# Side-chain replacements in an antibody Fv against a DUF4160 protein

The surface covered by the binder centred on a loop rich in glycine and proline, the short strand following it and a neighbouring helix. It belonged to a DUF4160 domain-containing protein from Pseudomonadota, and the binder was an antibody Fv.

Target sequence: MGTVLRIGGWRIMIYTNDHRPAHVHAVSPDGRAKILLNCPGGPIVAQEARGIDAPTLRHLMVAVDEHLQTLCQAWRTQHGDF

Starting Fv: VH: QVQLQESGPGLVKPSETLSLTCTVSGFSVTDANLHWVRQAPGKGLEWLGVIYSDGKTNYNTPFTSRLTISVDTSKNQFSLKLSSVTAADTAVYYCARFRSALGGHWGQGTLVTVSS VL: EIVLTQSPDFQSVTPKEKVTITCRASQSVVASLHWYQQKPDQSPKLLIKHVSYLESGIPSRFSGSGSGTDFTLTINSLEAEDAATYYCQQTQSYPLTFGQGTKLEIK

Folding the sequences together gives this model.
């Protein structure tokens, strides 16, 4: 599975080869982050972040939180278990 | 409308087991990770643990030997058992749904007093 | 375990003045730092999530700032209804932890 959500210039992705625990990748030309979802209800955690300033990461975290139910369903559809 | 409501005995004797139930409405316990938090009188908030929708738990370190969190999906409830209580376990106990930080839904809290 | 230390523990404040509460984490919580308000005999209420994002329905006089280990809750013009205890919380790692609380009273 590829892009499941777009937040400005960032693509929120679930990779075909990813493994539990449930997470997403936020990707742009300049940076990336790995965000653990802790499905179904979080709390979400930024595990890795590179090329992202703090205000941008906060914005991404809030947006991922706002779409958490949809992202958790996308993960379950692709991988079965969280 | 999402609601959480704690219930159980308000008085527990030392060395016995504190047992509380959280009744949930407006969502299924299978759709959430469910938390217990307590607050001793006049003190701050203390996170006790979480049960995930798949039944896995994570307990705060001081409580790992005494705390059990479980879920009853048929009643849409989850519960807390804390064994071997002392006066230090006197607190208001909250059940909570932390849908991440978004809209954290808390029960109204129930005071449990540990006294002879 | 990530320890959150708030300052001050207690503050008596004149209405309409600016209030600043700090929260320091023993290690980085990245963006997983949140603020709650608790009034007497009530459950905690979420004010600010992910450092600086105001929860829906919360007055704009509340704001949050900081990064990594040092965070601030600001109330720009205190109202009487803001008398309460304020807690920071981190969700970066288990166990989830709260600051010890800051009690605000009206002079």
């Amino acid at each position: 599975m590829g892009t499941v959500l777009r937040i400005g210039g960032w693509r929120i992705m679930i990779y075909t080869n990813d493994h539990r625990p449930a997470h997403v990748h936020a990707v742009s030309p300049d940076g990336r982050a790995k965000i653990l979802l802790n499905c179904p209800g979080g709390p979400i955690v930024a595990q890795e972040a590179r090329g992202i300033d703090a205000p941008t990461l906060r914005h991404l975290m809030v947006a991922v939180d706002e779409h958490l139910q949809t992202l958790c369903q996308a993960w379950r559809t692709q991988h079965g278990d969280f | 409308q999402v609601q959480l409501q704690e219930s159980g005995p308000g008085l527990v004797k030392p060395s016995e087991t504190l047992s509380l139930t959280c009744t949930v409405s407006g969502f299924s316990v299978t759709d959430a990770n469910l938390h217990w938090v307590r607050q001793a009188p006049g003190k701050g908030l203390e996170w006790l643990g979480v049960i995930y929708s798949d039944g896995k738990t994570n307990y705060n370190t001081p409580f790992t030997s005494r705390l059990t969190i479980s879920v009853d999906t048929s009643k849409n409830q989850f519960s807390l058992k804390l064994s071997s209580v002392t006066a230090a376990d006197t607190a208001v106990y909250y059940c909570a749904r932390f849908r991440s930080a978004l809209g954290g839904h808390w029960g109204q809290g129930t005071l449990v007093t540990v006294s002879s | 375990e990530i320890v959150l230390t708030q300052s001050p523990d207690f503050q008596s404040v004149t209405p309409k003045e600016k209030v600043t509460i700090t929260c320091r984490a023993s290690q980085s919580v990245v963006a997983s730092l949140h603020w709650y308000q608790q009034k007497p005999d009530q459950s905690p209420k979420l004010l600010i999530k992910h450092v600086s994002y105001l929860e829906s329905g919360i007055p704009s006089r509340f704001s949050g700032s900081g990064s990594g280990t040092d965070f601030t809750l600001t109330i720009n013009s205190l109202e009487a209804e803001d008398a309460a205890t304020y807690y920071c919380q981190q969700t970066q790692s288990y166990p989830l932890t709260f600051g010890q609380g800051t009690k605000l009273e009206i002079k």

Binder residues carry the prefix HC (heavy chain) or LC (light chain), and unprefixed residues belong to the target. Numbering is sequential along each chain and follows no antibody scheme. All structures were predicted, and every effect came from comparing computed interfaces, with nothing measured. Each variant was made from the incumbent, the best design up to that point, and judged against it.

## Around the target loop and strand

The first variant combined HC D31I with HC N33H, and computed binding fell sharply. In the starting design, HC D31 only grazed P40, whereas HC N33 hydrogen-bonded to the backbone of N38 and G42. The variant could not be placed reliably on the target, and this comparison alone did not separate the two replacements.

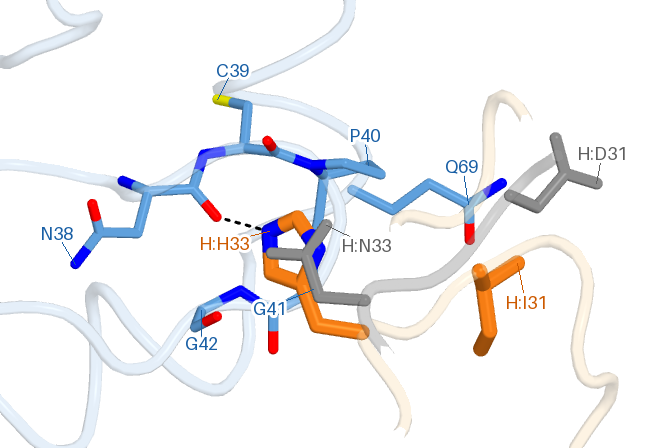
HC D31I and HC N33H beside N38 to G42 and Q69, with old side chains in gray, new ones in orange and target residues in blue. Here and below, any dashes link polar atoms that lie close in one sampled model; the description keeps to bonds found in a majority of the models.

HC D31V, made alone, was predicted to be severely damaging. The aspartate had only a marginal contact with P40, yet valine left the binding orientation uncertain. So slight a contact did not explain the loss, although a branched, nonpolar side chain may have suited this edge of CDR-H1 poorly.

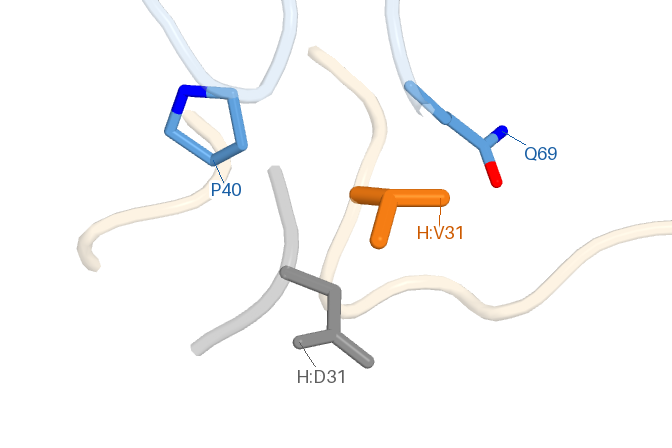
HC D31V with target residues P40 and Q69.

With LC Q92L, the design ranked far lower. The CDR-L3 glutamine had formed a hydrogen bond with the backbone of A46 in the target strand, and no dependable complex emerged with leucine. A leucine side chain cannot make such a bond, which plausibly contributed to the loss.

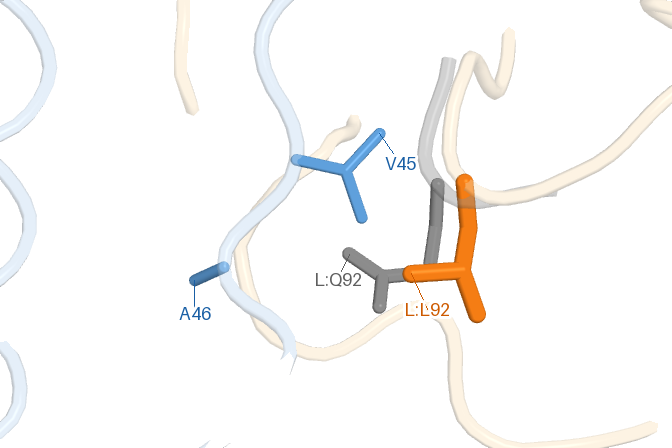
LC Q92L next to V45 and A46.

Pairing HC S53L with HC K56E had a strongly negative predicted effect. In CDR-H2, HC S53 had rested against P40, and HC K56 had lain near the similarly charged R20. Glutamate could in principle have relieved that repulsion, but the model gave no trustworthy arrangement in which to check. Crowding by leucine, the charge reversal or both could have been responsible.

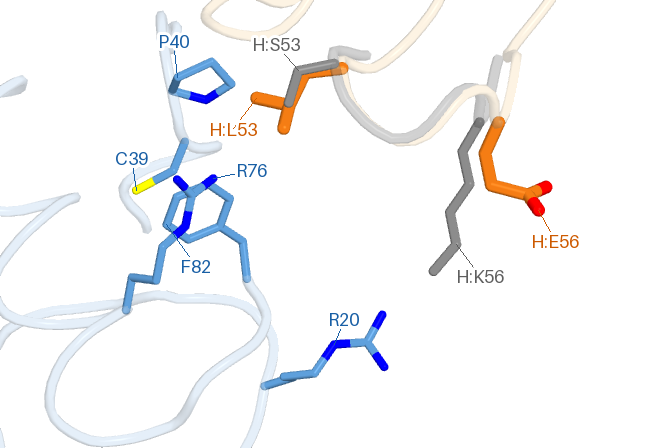
HC S53L and HC K56E, superimposed on the incumbent's pose, with R20, C39, P40, R76 and F82.

## Between the helix and the loop

LC V51L lowered computed binding. The valine, in CDR-L2, had lain against R58 of the target helix, while the leucine variant had no well-defined placement. Because both side chains are hydrophobic, the result suggested sensitivity to size or branching at this position.

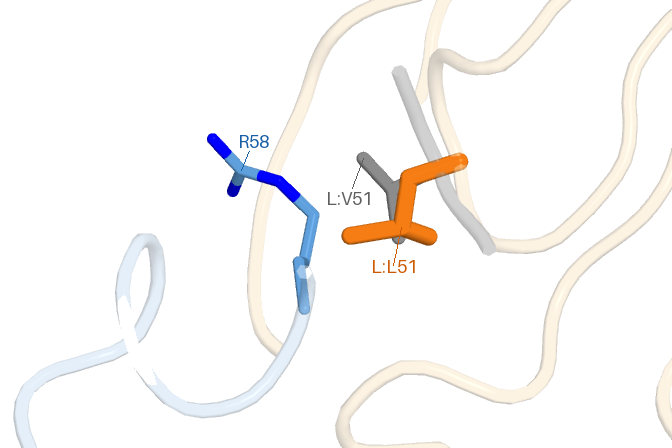
LC V51L beside R58.

LC S32Y was predicted to destabilize the complex greatly. The small CDR-L1 serine had just brushed I44 and M61, and the contacts of the tyrosine could not be established. One reading was that the space between these residues and the light chain could not accommodate an aromatic ring.

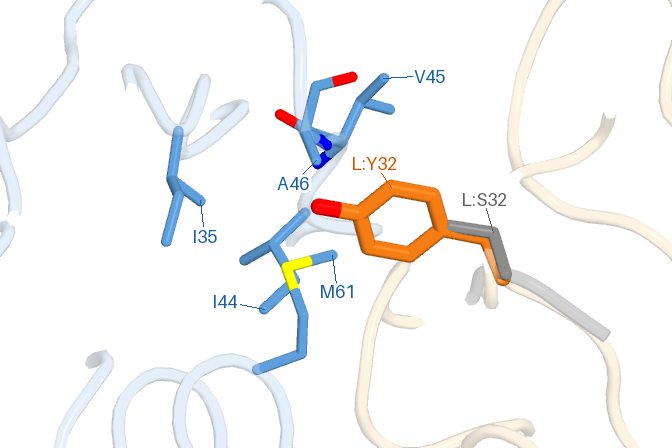
LC S32Y, overlaid on the incumbent's pose, with I35, I44, V45, A46 and M61.

HC N33H on its own ranked far below the incumbent, which was still the starting design. Histidine replaced the amide that had bonded to the backbone of N38 and G42, and the Fv no longer adopted a reliable orientation. This replacement was therefore damaging even without HC D31I. Backbone hydrogen bonds demand precise geometry, which the larger ring probably could not reproduce.

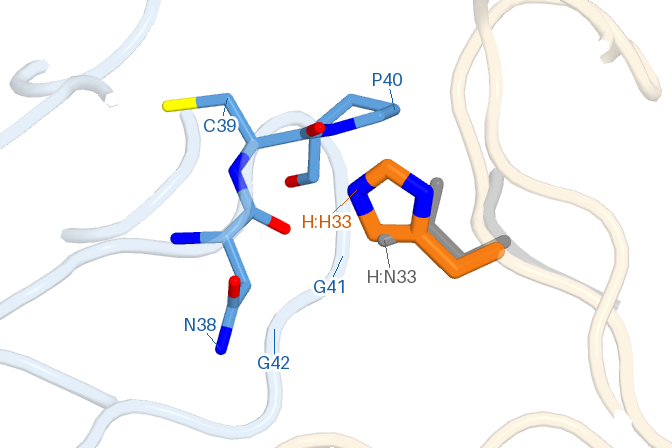
HC N33H, placed on the incumbent's pose, alongside N38 to G42.

## CDR-H3 and the surrounding contacts

HC S100Y raised computed binding by a large margin. The CDR-H3 serine had hydrogen-bonded to D65, whereas tyrosine lay across I44, M61, V62 and D65. Covering this largely nonpolar patch between loop and helix probably outweighed the lost bond. Elsewhere, HC N33 gained contact with G41 and a hydrogen bond to its backbone, and HC Y52 settled against P40. Packing was lost between HC S53 and P40, LC A31 and R58, and LC H50 and I44. This variant became the incumbent.

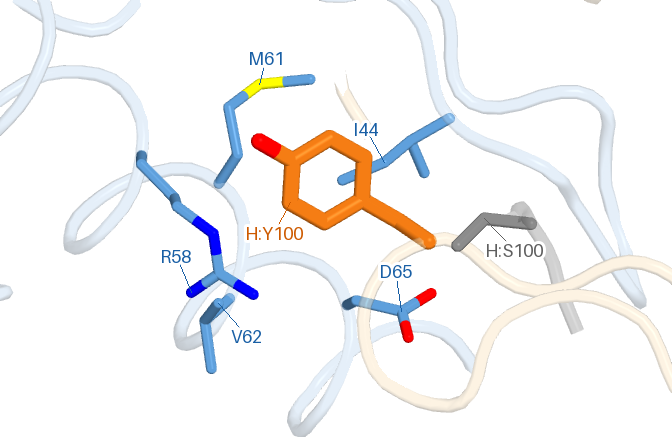
HC S100Y with I44, R58, M61, V62 and D65, the previous binder superimposed on the new pose.

The predicted effect of HC Y100N together with LC Y53N was negative. HC N100 only skimmed G41, D65 and L68, giving up the broad contact of the ring. LC Y53 had leaned on R58 in the incumbent, while LC N53 met V62. LC H50 gained contact with M61 and LC V51 with R58, but HC F98 lost its packing against P43. Removal of the HC Y100 ring was a likely contributor, though it was not isolated.

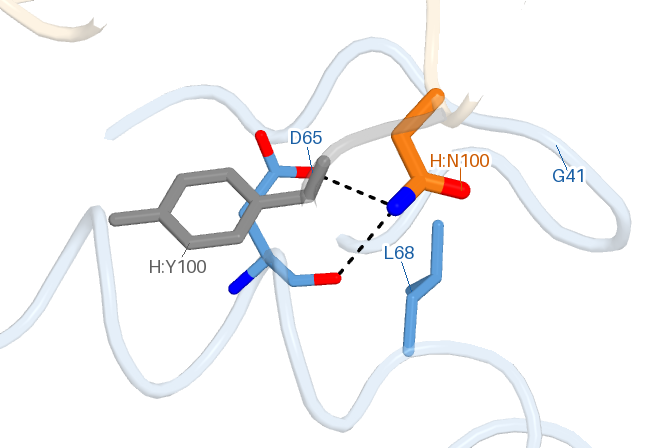
HC Y100N with G41, D65 and L68, the previous binder overlaid on the new pose.

HC Y52F was predicted to destabilize the complex. The CDR-H2 tyrosine had sat against P40, whereas phenylalanine made only a glancing contact with C39. The hydroxyl may have helped position the ring, although no hydrogen bond from it to the target was seen.

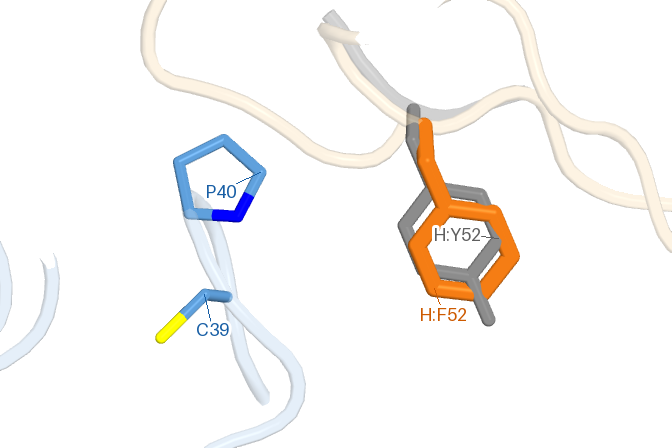
HC Y52F near C39 and P40.

Computed binding dropped steeply with LC S32R. In this incumbent the serine lightly touched V45, and the arginine variant yielded no credible binding geometry. Arginine and tyrosine differ in chemistry but share bulk, so their similar outcomes pointed to limited room at this site.

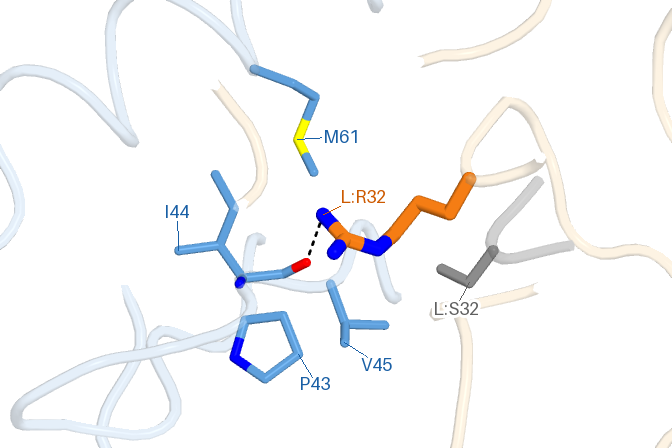
LC S32R with P43, I44, V45 and M61.

A variant carrying HC Y100A and LC V30M ranked much lower. HC Y100 had covered I44, M61, V62 and D65, while LC V30 had scarcely reached A46 and Q47. The new complex was too uncertain to interpret. Alanine could hardly have covered the same patch, but a penalty from the longer methionine could not be excluded.

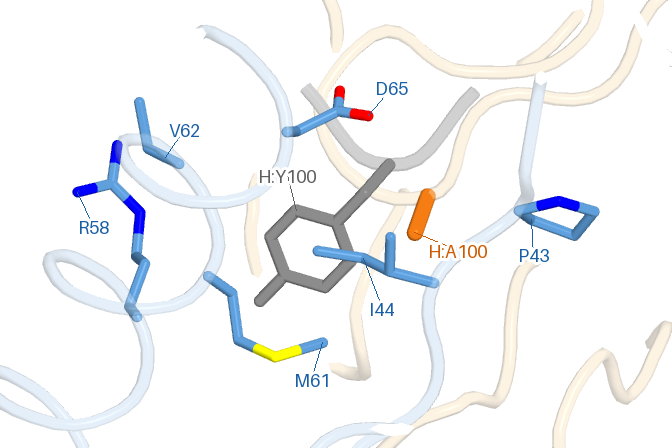
HC Y100A with P43, I44, R58, M61, V62 and D65.

HC F98I was predicted to be highly damaging. The phenylalanine had pressed against P43, and with isoleucine the model did not settle on a placement. Aromatic faces pair well with proline rings, so hydrophobicity without the flat ring was apparently insufficient.

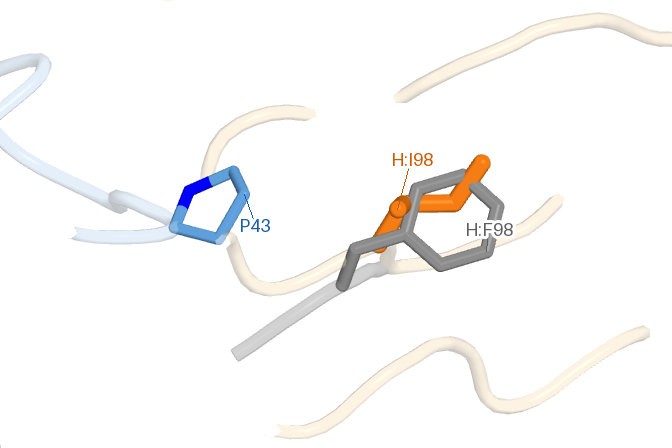
HC F98I, superimposed on the incumbent's pose, beside P43.

At the adjacent position, HC R99H sent computed binding far down. Arginine had engaged D65 through both a salt bridge and a hydrogen bond to its backbone; no reliable contacts could be assigned to histidine. Being shorter and mostly uncharged at neutral pH, histidine was unlikely to preserve that arrangement.

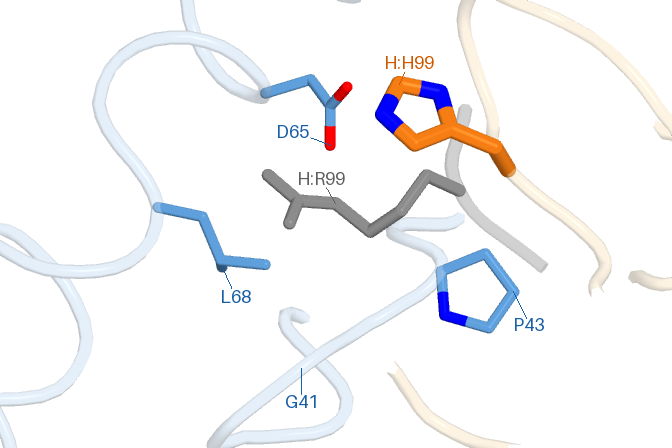
HC R99H with G41, P43, D65 and L68.

## The loop prolines and the periphery

LC L96F was predicted to stabilize the complex. The CDR-L3 leucine had made no consistent target contact, whereas phenylalanine reached P43, the proline also contacted by HC F98. The added aromatic surface plausibly explained the gain. HC K56 also ceased to lie near the positive R20, while HC A101 lost its packing against D65. The new incumbent carried HC S100Y and LC L96F.

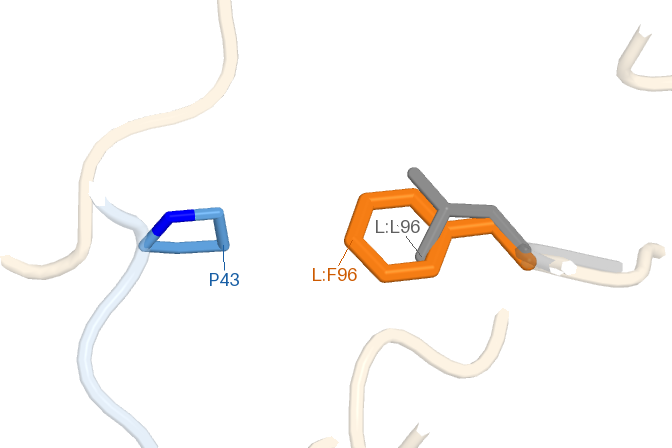
LC L96F beside P43.

HC D31Q ranked lower than that design. Aspartate and glutamine both made only faint contact with P40, G41 and Q69, so local contacts did not account for the difference, although HC K56 again approached R20. Since polar glutamine had now lost ground as well as nonpolar valine, the charge or particular shape of aspartate may have mattered.

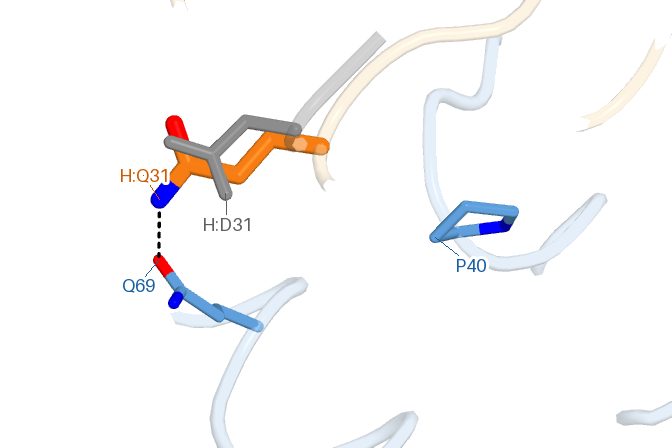
HC D31Q with P40 and Q69.

The combination of HC S53G and LC E55N was predicted to be advantageous. Glycine, like the serine before it, only grazed P40, and neither LC E55 nor LC N55 contacted the target persistently. HC D54 came near the similarly charged D81, and HC Y52 lost its packing against P40. These changes offered no clear reason for the gain, and neither replacement could be credited alone. Both were carried forward.

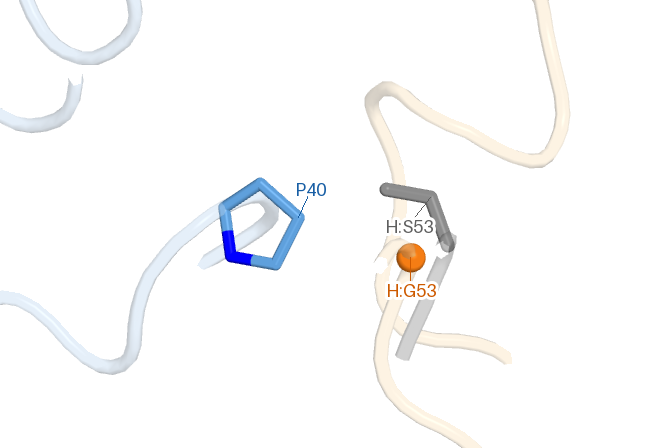
HC S53G next to P40.

## The interface as a whole

The best design overall contained HC S53G, HC S100Y, LC E55N and LC L96F. It ranked far higher than the starting Fv, and its interface was predicted with confidence.

Final Fv: VH: QVQLQESGPGLVKPSETLSLTCTVSGFSVTDANLHWVRQAPGKGLEWLGVIYGDGKTNYNTPFTSRLTISVDTSKNQFSLKLSSVTAADTAVYYCARFRYALGGHWGQGTLVTVSS VL: EIVLTQSPDFQSVTPKEKVTITCRASQSVVASLHWYQQKPDQSPKLLIKHVSYLNSGIPSRFSGSGSGTDFTLTINSLEAEDAATYYCQQTQSYPFTFGQGTKLEIK

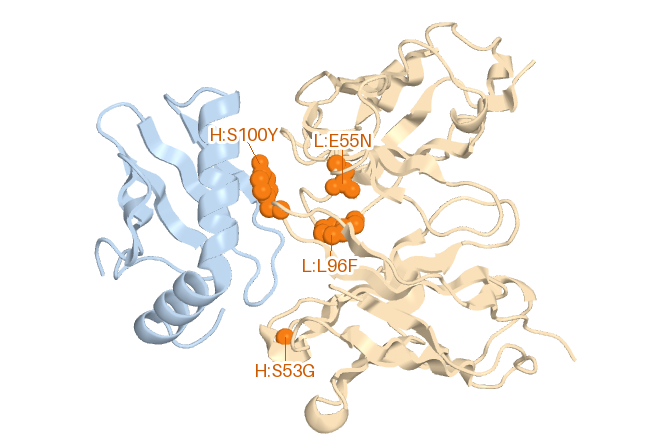
The final complex, with the target in pale blue, the binder in pale orange and side chains that differ from the start as orange spheres.

The predictions favored aromatic side chains on the nonpolar centre of the site. In the final complex, HC Y100 spanned I44, R58, M61, V62 and D65, while HC F98 and LC F96 both lay against P43. LC Y53 added contact with R58.

Around that centre, they favored polar side chains of specific shape: the compact amide of HC N33 for the backbone of N38, G41 and G42, and the long, positive HC R99 for D65, which the backbone of HC A101 also engaged. Glutamine was preferred to leucine at LC 92, where it first bonded to A46 and finally rested on V45. Peripheral charges were less clear-cut, since HC K56 formed a salt bridge with D81 while like charges remained close between HC D54 and D81 and between LC K49 and R58.

The predictions argued against bulky residues at LC 32, histidine at HC 33 or HC 99, and removal of the CDR-H3 aromatic rings. They also disfavored exchanging HC D31 for valine or glutamine, despite its faint contacts, and even the conservative replacements HC Y52F and LC V51L.